# Side-chain substitutions in a minibinder for an AraC-family regulator

The target, an AraC-family transcriptional regulator from Conexibacter (possibly a single domain of it): MQRPDTVHTRTQLYARAIEIVEREHGTQIEIDAVAARLTTSRRQLQRAFTEIGRTTFRRHLTAVRMANAARLLTDPSLTVGAVARRVGYSQQAQFAKSFRAHFGSLPSEYRRERIVVAVR

The starting binder, 91 residues long: SKEEKLLKKMKRKGMEYIIKVAYKRGVPFDKIMIKLFAEDYDAIIKALGLSKKEGKKMMKKVMKREMRAMKKAMAGEDEDEDEDEDEDEDE

The two are predicted to dock like this:
């Protein structure tokens, strides 16, 4: 029959969208391009983020970038600047500001705490 | 690769369940996503306001959905979006 639960359908759309964002957060990803790839409209995708995710596309992207940055900071072969670029920041200062706002410490401080523990 | 696509589909189905739990509990998924990426499931359970018992039940459902998705994909069944027949098993 033809009565899919709207919550179910938007949950599937949202899950597909955040999977793309997770994979491609290091690029200049935009909601219009994601919507086109998912064969949906910008408005339907915006609705999925607000109704299901209780967030916006931009806020979600920032959260993904910060989570991945934290993971990459555990790799001592990557400079803080390289981590910033990998997660989509062209300027290390903007990255550091966003990272501190998100985690409460600077990227270098975050890394130092984790590396010190790993050594001894 | 074909194996990478299968794994992604499996993980997406598990994540869909966690999204539904967060949705029902009024928790923004942004707070969950970071913890999920870090595989800090105790933090996810806490953020969702679940007891340890409820959290274990949720994770069993996540695994069950992932296994079901793998089974369907390996059997060559409907690769399109299928109807949600698992609602009666969320208890």
């Amino acid at each position: 029959m033809q009565r899919p639960d709207t919550v179910h359908t938007r949950t599937q759309l949202y899950a597909r969208a955040i999977e793309i964002v997770e994979r491609e957060h290091g690029t200049q990803i935009e909601i219009d391009a994601v919507a086109a790839r998912l064969t949906t409209s910008r408005r339907q995708l915006q609705r999925a983020f607000t109704e299901i995710g209780r967030t916006t596309f931009r806020r979600h992207l920032t959260a993904v970038r910060m989570a991945n940055a934290a993971r990459l900071l555990t790799d001592p072969s990557l400079t803080v600047g390289a981590v910033a670029r990998r997660v989509g920041y062209s300027q290390q200062a903007q990255f550091a500001k966003s990272f501190r706002a998100h985690f409460g410490s600077l990227p270098s401080e975050y890394r130092r705490e984790r590396i010190v523990v790993a050594v001894r | 690769s074909k194996e990478e696509k299968l794994l992604k589909k499996m993980k997406r189905k598990g994540m869909e369940y966690i999204i539904k739990v967060a949705y029902k509990r009024g928790v923004p998924f942004d707070k969950i996503m970071i913890k999920l990426f870090a595989e800090d499931y105790d933090a996810i359970i806490k953020a969702l306001g679940l007891s340890k018992k409820e959290g274990k039940k949720m994770m069993k459902k996540v695994m069950k959905r992932e296994m079901r998705a793998m089974k369907k994909a390996m059997a060559g069944e409907d690769e399109d979006e299928d109807e949600d027949e698992d609602e009666d098993e969320d208890e």

The site is mostly helical. The binder's first helix lies along target residues V7 to R23, with M15 and I19 against a nonpolar patch made of the target's Y14, A15 and I18. A binder loop passes the target's R54, and the second helix reaches the target's T55, H60, V64 and A67.

All structures and effects described here are computed, with designs scored at the predicted interface, and none is measured. Each step alters the parent sequence, meaning the best design so far, and is compared with it.

## Step 1: E16M and K20W

What happens when two charged residues in the first helix become hydrophobic?

Result: The variant is a far poorer predicted binder and is discarded. In the parent sequence, E16 rests against the target's Q12 and A15, and K20 against its T11. The variant cannot be placed reliably, so its contacts are unknown. Tryptophan may be too bulky here, but either substitution could be responsible.

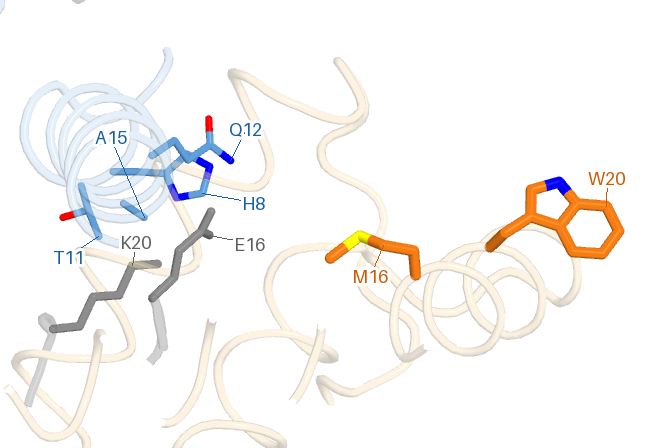
E16M and K20W laid onto the parent's pose near target H8, T11, Q12 and A15, with old side chains gray, new ones orange and target residues blue. Dashes in these pictures mark polar contacts in a single prediction; some don't hold up in repeat predictions, and the text doesn't count them.

## Step 2: Y23H

How does histidine compare with tyrosine at position 23 of the first helix?

Result: Y23H is inferior by the score, and the parent sequence stays. Tyrosine touches the target's V7, E51 and I52. Histidine keeps I52 and a backbone hydrogen bond to R54 and adds a hydrogen bond to the E51 backbone, but loses V7. Binder R12 and M15 also lose contact with the target's A15, so the smaller ring may shift the helix.

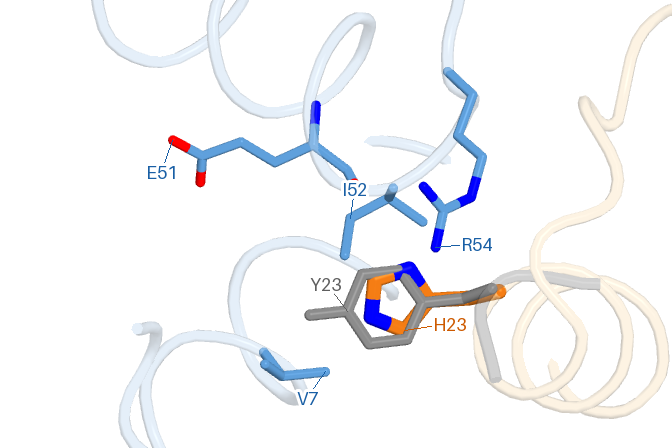
Y23H beside target V7, E51, I52 and R54.

## Step 3: G26E and M33P

What follows from a glutamate in the loop and a proline in the second helix?

Result: This pair gives a much poorer predicted binder, with no dependable pose, and is dropped. Binder G26 only grazes the target's R54, while M33 lies against its H60 and V64. Proline lacks the backbone NH that a helix needs, making it the likelier cause, though losing glycine could also strain the loop.

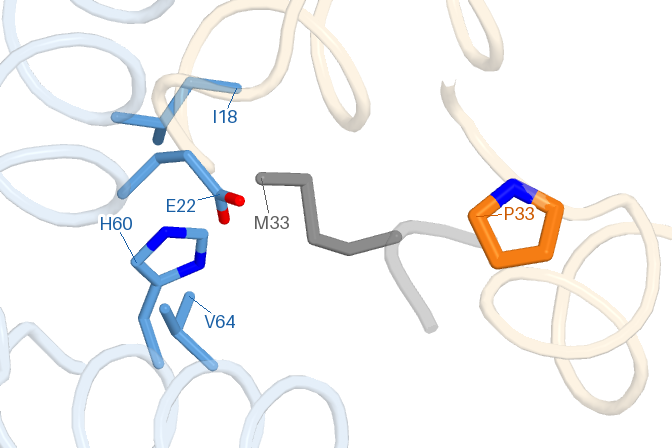
M33P laid onto the parent's pose near target I18, E22, H60 and V64.

## Step 4: K8R, Y23H and F29W

How does H23 fare alongside an arginine at position 8 and a tryptophan at 29?

Result: The variant is a better predicted binder and becomes the parent sequence. W29, in the second helix, keeps phenylalanine's contacts with the target's Y14 and I18 and its backbone hydrogen bond to G53, and now also presses against G53. R8, in the first helix, adds contact with the target's R23 despite their like charges. H23 again bonds to the target's E51 backbone. Since Y23H alone is unfavorable, the gain probably comes from W29, R8 or the combination.

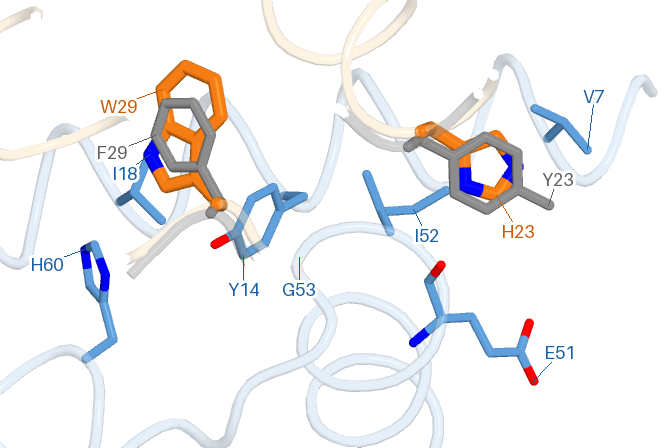
Y23H and F29W among target V7, Y14, I18, E51, I52, G53 and H60.

## Step 5: I34K and E85Q

What is the effect of a lysine in the second helix and a glutamine in the acidic tail?

Result: By the score the variant is far inferior, and it is set aside. Binder I34 and E85 only brush the target's H102 and H8, respectively, and neither replacement holds a contact. Binder D30 also loses its hydrogen bond to the target's H60. Lysine may unsettle the second helix, but the contacts hardly explain so large a drop.

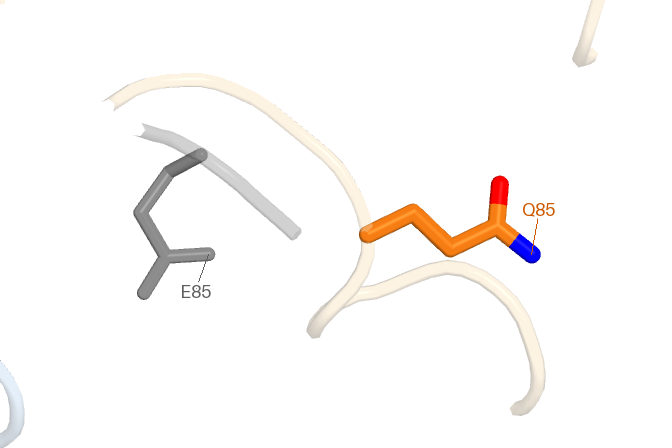
E85Q with the old binder laid onto the new pose and no target residue close enough to draw.

## Step 6: R8N and F37Y

What comes of removing the charge at position 8 and adding a hydroxyl at 37?

Result: The two designs are about level by the score, so the parent sequence stays. N8 gives up the target's R23 and just reaches its E19. In the second helix, F37 only skims the target's E22, N68 and R71, whereas Y37 hydrogen-bonds to E22 and meets A67. A loss and a gain may cancel, or neither may matter much.

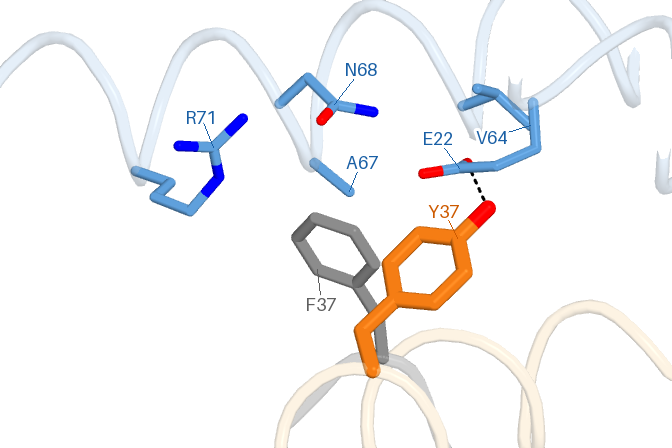
F37Y near target E22, V64, A67, N68 and R71.

## Step 7: F37M

How does a flexible side chain compare with the ring at position 37?

Result: F37M makes a better predicted binder and is carried forward. Methionine trades phenylalanine's glancing contacts for a closer fit against the target's A67. Its unbranched chain probably adapts to this small nonpolar surface more easily than a rigid ring does.

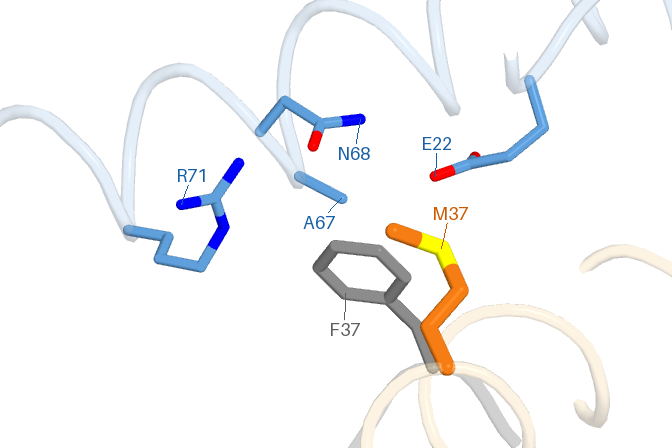
F37M near target E22, A67, N68 and R71.

## Step 8: I19N, P28L and W29S

What happens with polar residues at 19 and 29 and a leucine in the loop?

Result: The variant is far inferior by the score, has no trustworthy pose and is rejected. In the parent sequence, I19 covers the target's T11, Y14 and A15, W29 covers its Y14, I18 and G53, and P28 meets its R54. Asparagine and serine would probably leave much of that nonpolar surface uncovered, although the three effects cannot be separated.

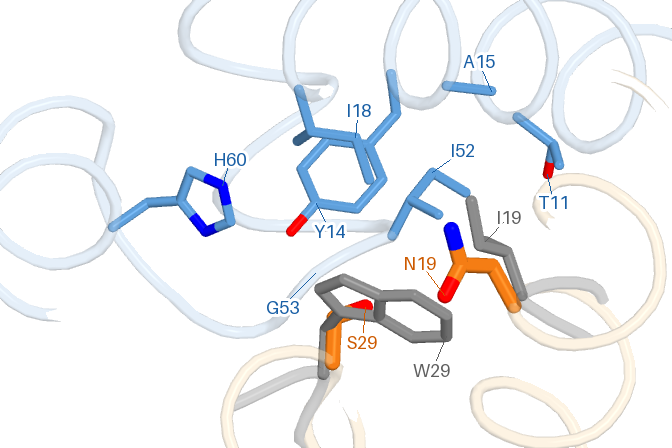
I19N and W29S laid onto the parent's pose near target T11, Y14, A15, I18 and G53.

## Step 9: Y17V and M33L

What do valine in the first helix and leucine in the second do together?

Result: Together they are superior by the score, and both enter the parent sequence. Neither tyrosine nor valine at 17 makes lasting contact with the target, and L33 touches the same target residues as M33: H60, A63 and V64. The contacts therefore do not explain the gain. The less flexible leucine may settle better, or V17 may act through the binder's own fold.

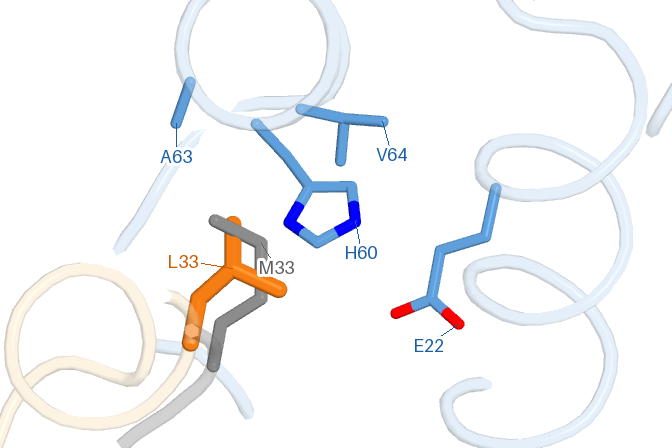
M33L near target E22, H60, A63 and V64.

## Step 10: K13R and P28R

How does the design respond to arginines in the first helix and the loop?

Result: It becomes a poorer predicted binder, and neither substitution is kept. Position 13 still only grazes the target's Q12, and position 28 still lies against its R54. R28 may be repelled by that arginine, or the loop may miss proline's rigidity.

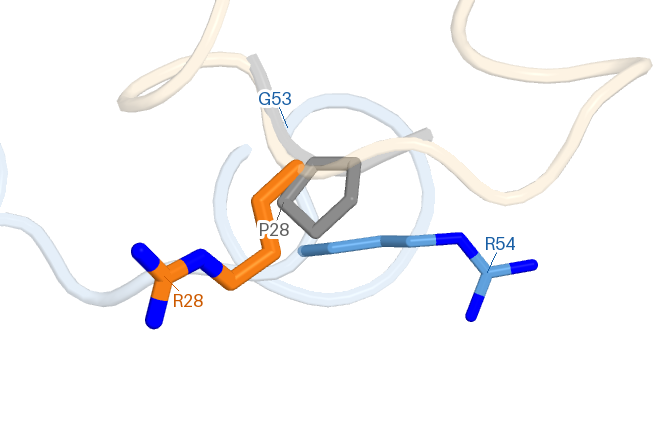
P28R beside target G53 and R54.

## Step 11: R8K, R12K and E16K

What happens when three positions along the first helix become lysine?

Result: The variant is a much poorer predicted binder and is not kept. In the parent sequence, R8 meets the target's R23, R12 forms a salt bridge with its E19, and E16 sits against its T11, Q12 and A15. The variant's pose is too uncertain to read. E16K is the only charge reversal and may be unwelcome near the target's R16, but it is not tested alone.

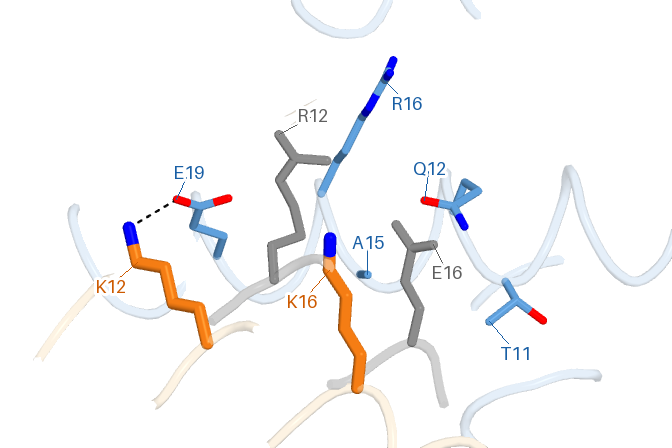
R12K and E16K near target T11, Q12, A15, R16 and E19.

## Step 12: R8N, I19R and P28D

What follows from charges at 19 and 28, with asparagine at 8?

Result: The score marks this variant as far inferior, and it is discarded with its pose unresolved. I19R puts a long, charged side chain where isoleucine fits against the target's T11, Y14 and A15, which makes it a plausible cause. R8N is tolerated in step 6. D28 could in principle pair with the target's R54, but it also removes the loop's proline.

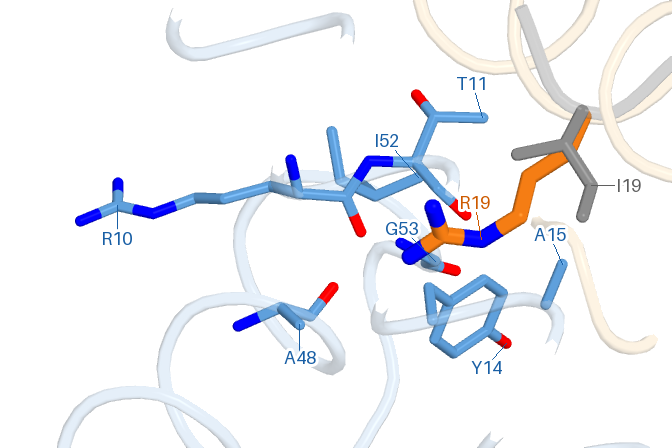
I19R laid onto the parent's pose near target R10, T11, Y14, A15 and I52.

## Step 13: R12Q and D30N

How do neutral amides compare with the charged residues at 12 and 30?

Result: The variant is a poorer predicted binder, so the charges stay. Q12 still touches the target's A15 and R16 but loses the salt bridge to E19. N30 keeps the hydrogen bond to the target's T55 but loses the salt bridge to R59. Binder M15 also slips off the target's A15. A new salt bridge from binder K11 to target E22 apparently does not make up for these losses.

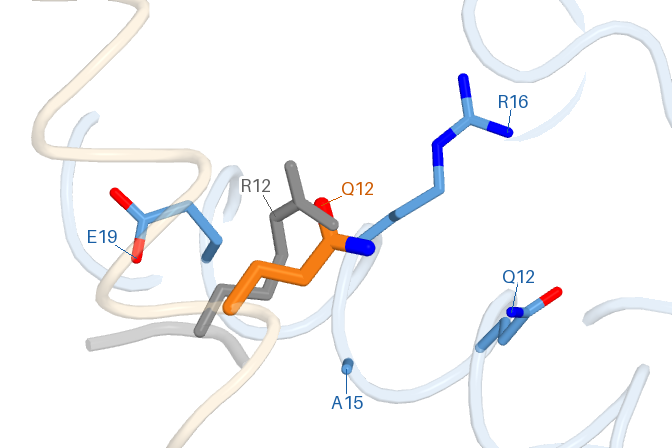
R12Q near target Q12, A15, R16 and E19.

## Step 14: D80K

What does a charge reversal in the acidic tail do?

Result: The score is essentially unchanged, and the parent sequence stands. Neither aspartate nor lysine at 80 stays in contact with the target, which probably explains the indifference.

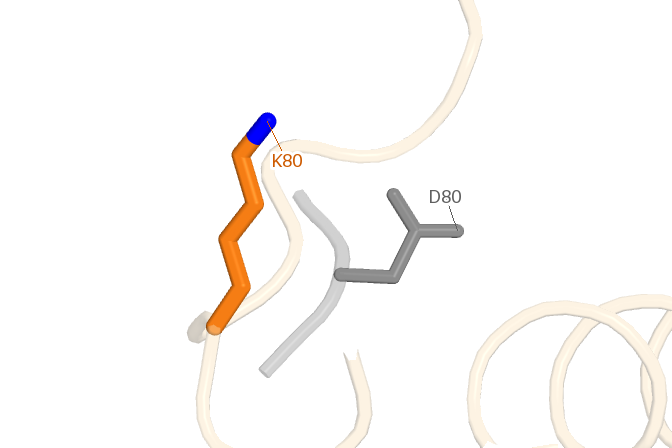
D80K with the old binder laid onto the new pose and no target residue close enough to draw.

## Step 15: H23V and L33M

What happens with valine at 23 and a return to methionine at 33?

Result: This is a far poorer predicted binder, and it is dropped. V23 keeps contact with the target's I52 but loses V7 and the hydrogen bond to the E51 backbone. M33 touches the same target residues as L33. Because earlier parent sequences accommodate M33, the short valine is the stronger suspect, though both may contribute.

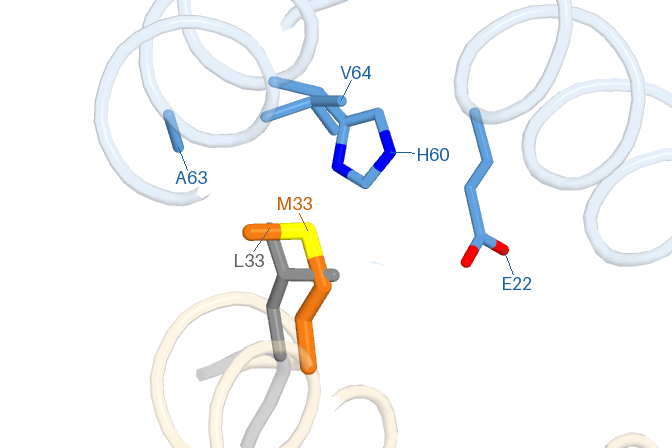
L33M near target E22, H60, A63 and V64.

## Step 16: E79D

What is the effect of shortening one acidic side chain in the tail?

Result: E79D is comparable by the score and is not adopted. The charge is preserved, and neither side chain holds a contact with the target.

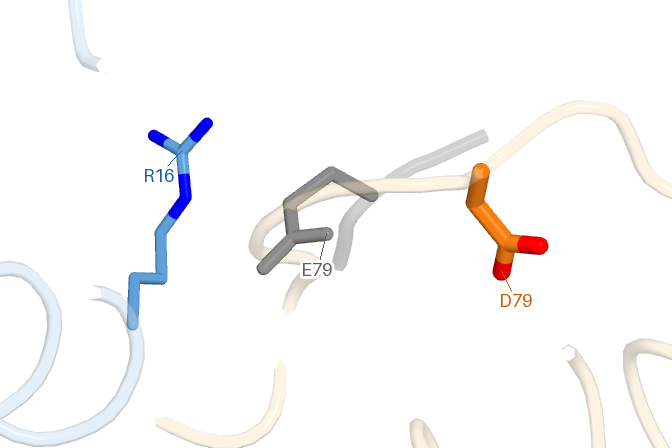
E79D with target R16 nearby.

## Step 17: P28I and L33A

How do isoleucine in the loop and alanine in the second helix fare?

Result: The pair is inferior by the score, and the parent sequence is retained. I28 meets the target's R54 as proline does. A33, however, hardly reaches the target's H60 and loses A63 and V64, while binder M37 comes away from the target's A67. Binder D30 gains contacts with the target's T55 and H60, but these seem not to replace the lost nonpolar packing.

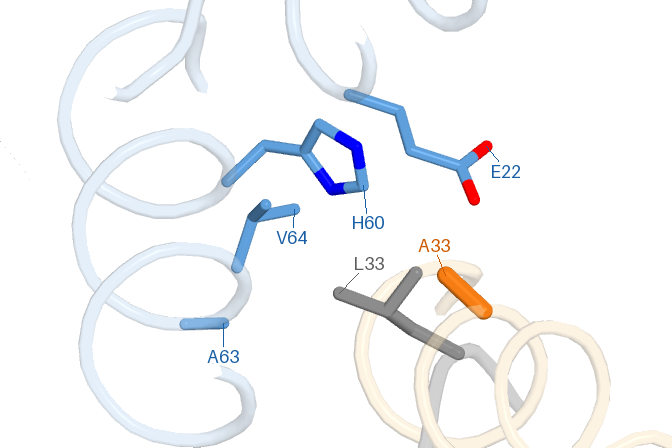
L33A near target E22, H60, A63 and V64.

## The final design

The best design is the one from step 9: SKEEKLLRKMKRKGMEVIIKVAHKRGVPWDKILIKLMAEDYDAIIKALGLSKKEGKKMMKKVMKREMRAMKKAMAGEDEDEDEDEDEDEDE

It carries K8R, Y17V, Y23H, F29W, M33L and F37M. It is a far better predicted binder than the starting design, and its interface is modelled with confidence.

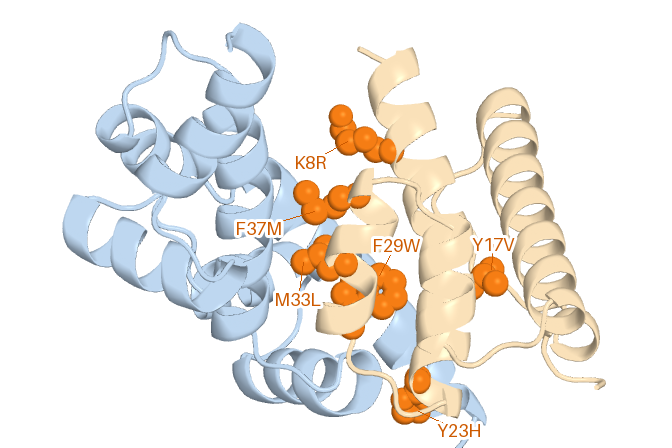
The final complex, with the target pale blue, the binder pale orange and the side chains that differ from the start as orange spheres.

## What this target wants from a binder

The predictions favor a hydrophobic center, with binder M15, I19 and W29 covering the target's Y14, A15 and I18. Along the second helix they favor medium-sized nonpolar side chains: L33 against the target's H60, A63 and V64, and M37 against its A67 and N68. Of the substitutions kept, only F37M improves the score in isolation.

Around that center, the favored designs pair binder R12 with target E19 and binder D30 with target R59 and T55. They keep E16 and K20 beside the target's T11, and P28 beside its R54. Position 23 seems to need a polar ring near the target's E51 and I52: histidine serves in the final design, although tyrosine does better in the only direct comparison. Tail positions 79 and 80 appear to matter little.

The predictions argue against polar or charged residues at 19, serine at 29, valine at 23, proline or alanine at 33, lysine at 34, replacing E16 or P28, and removing both salt bridges. Each of these warnings rests on substitutions made in groups, so it applies most firmly to the combinations tried.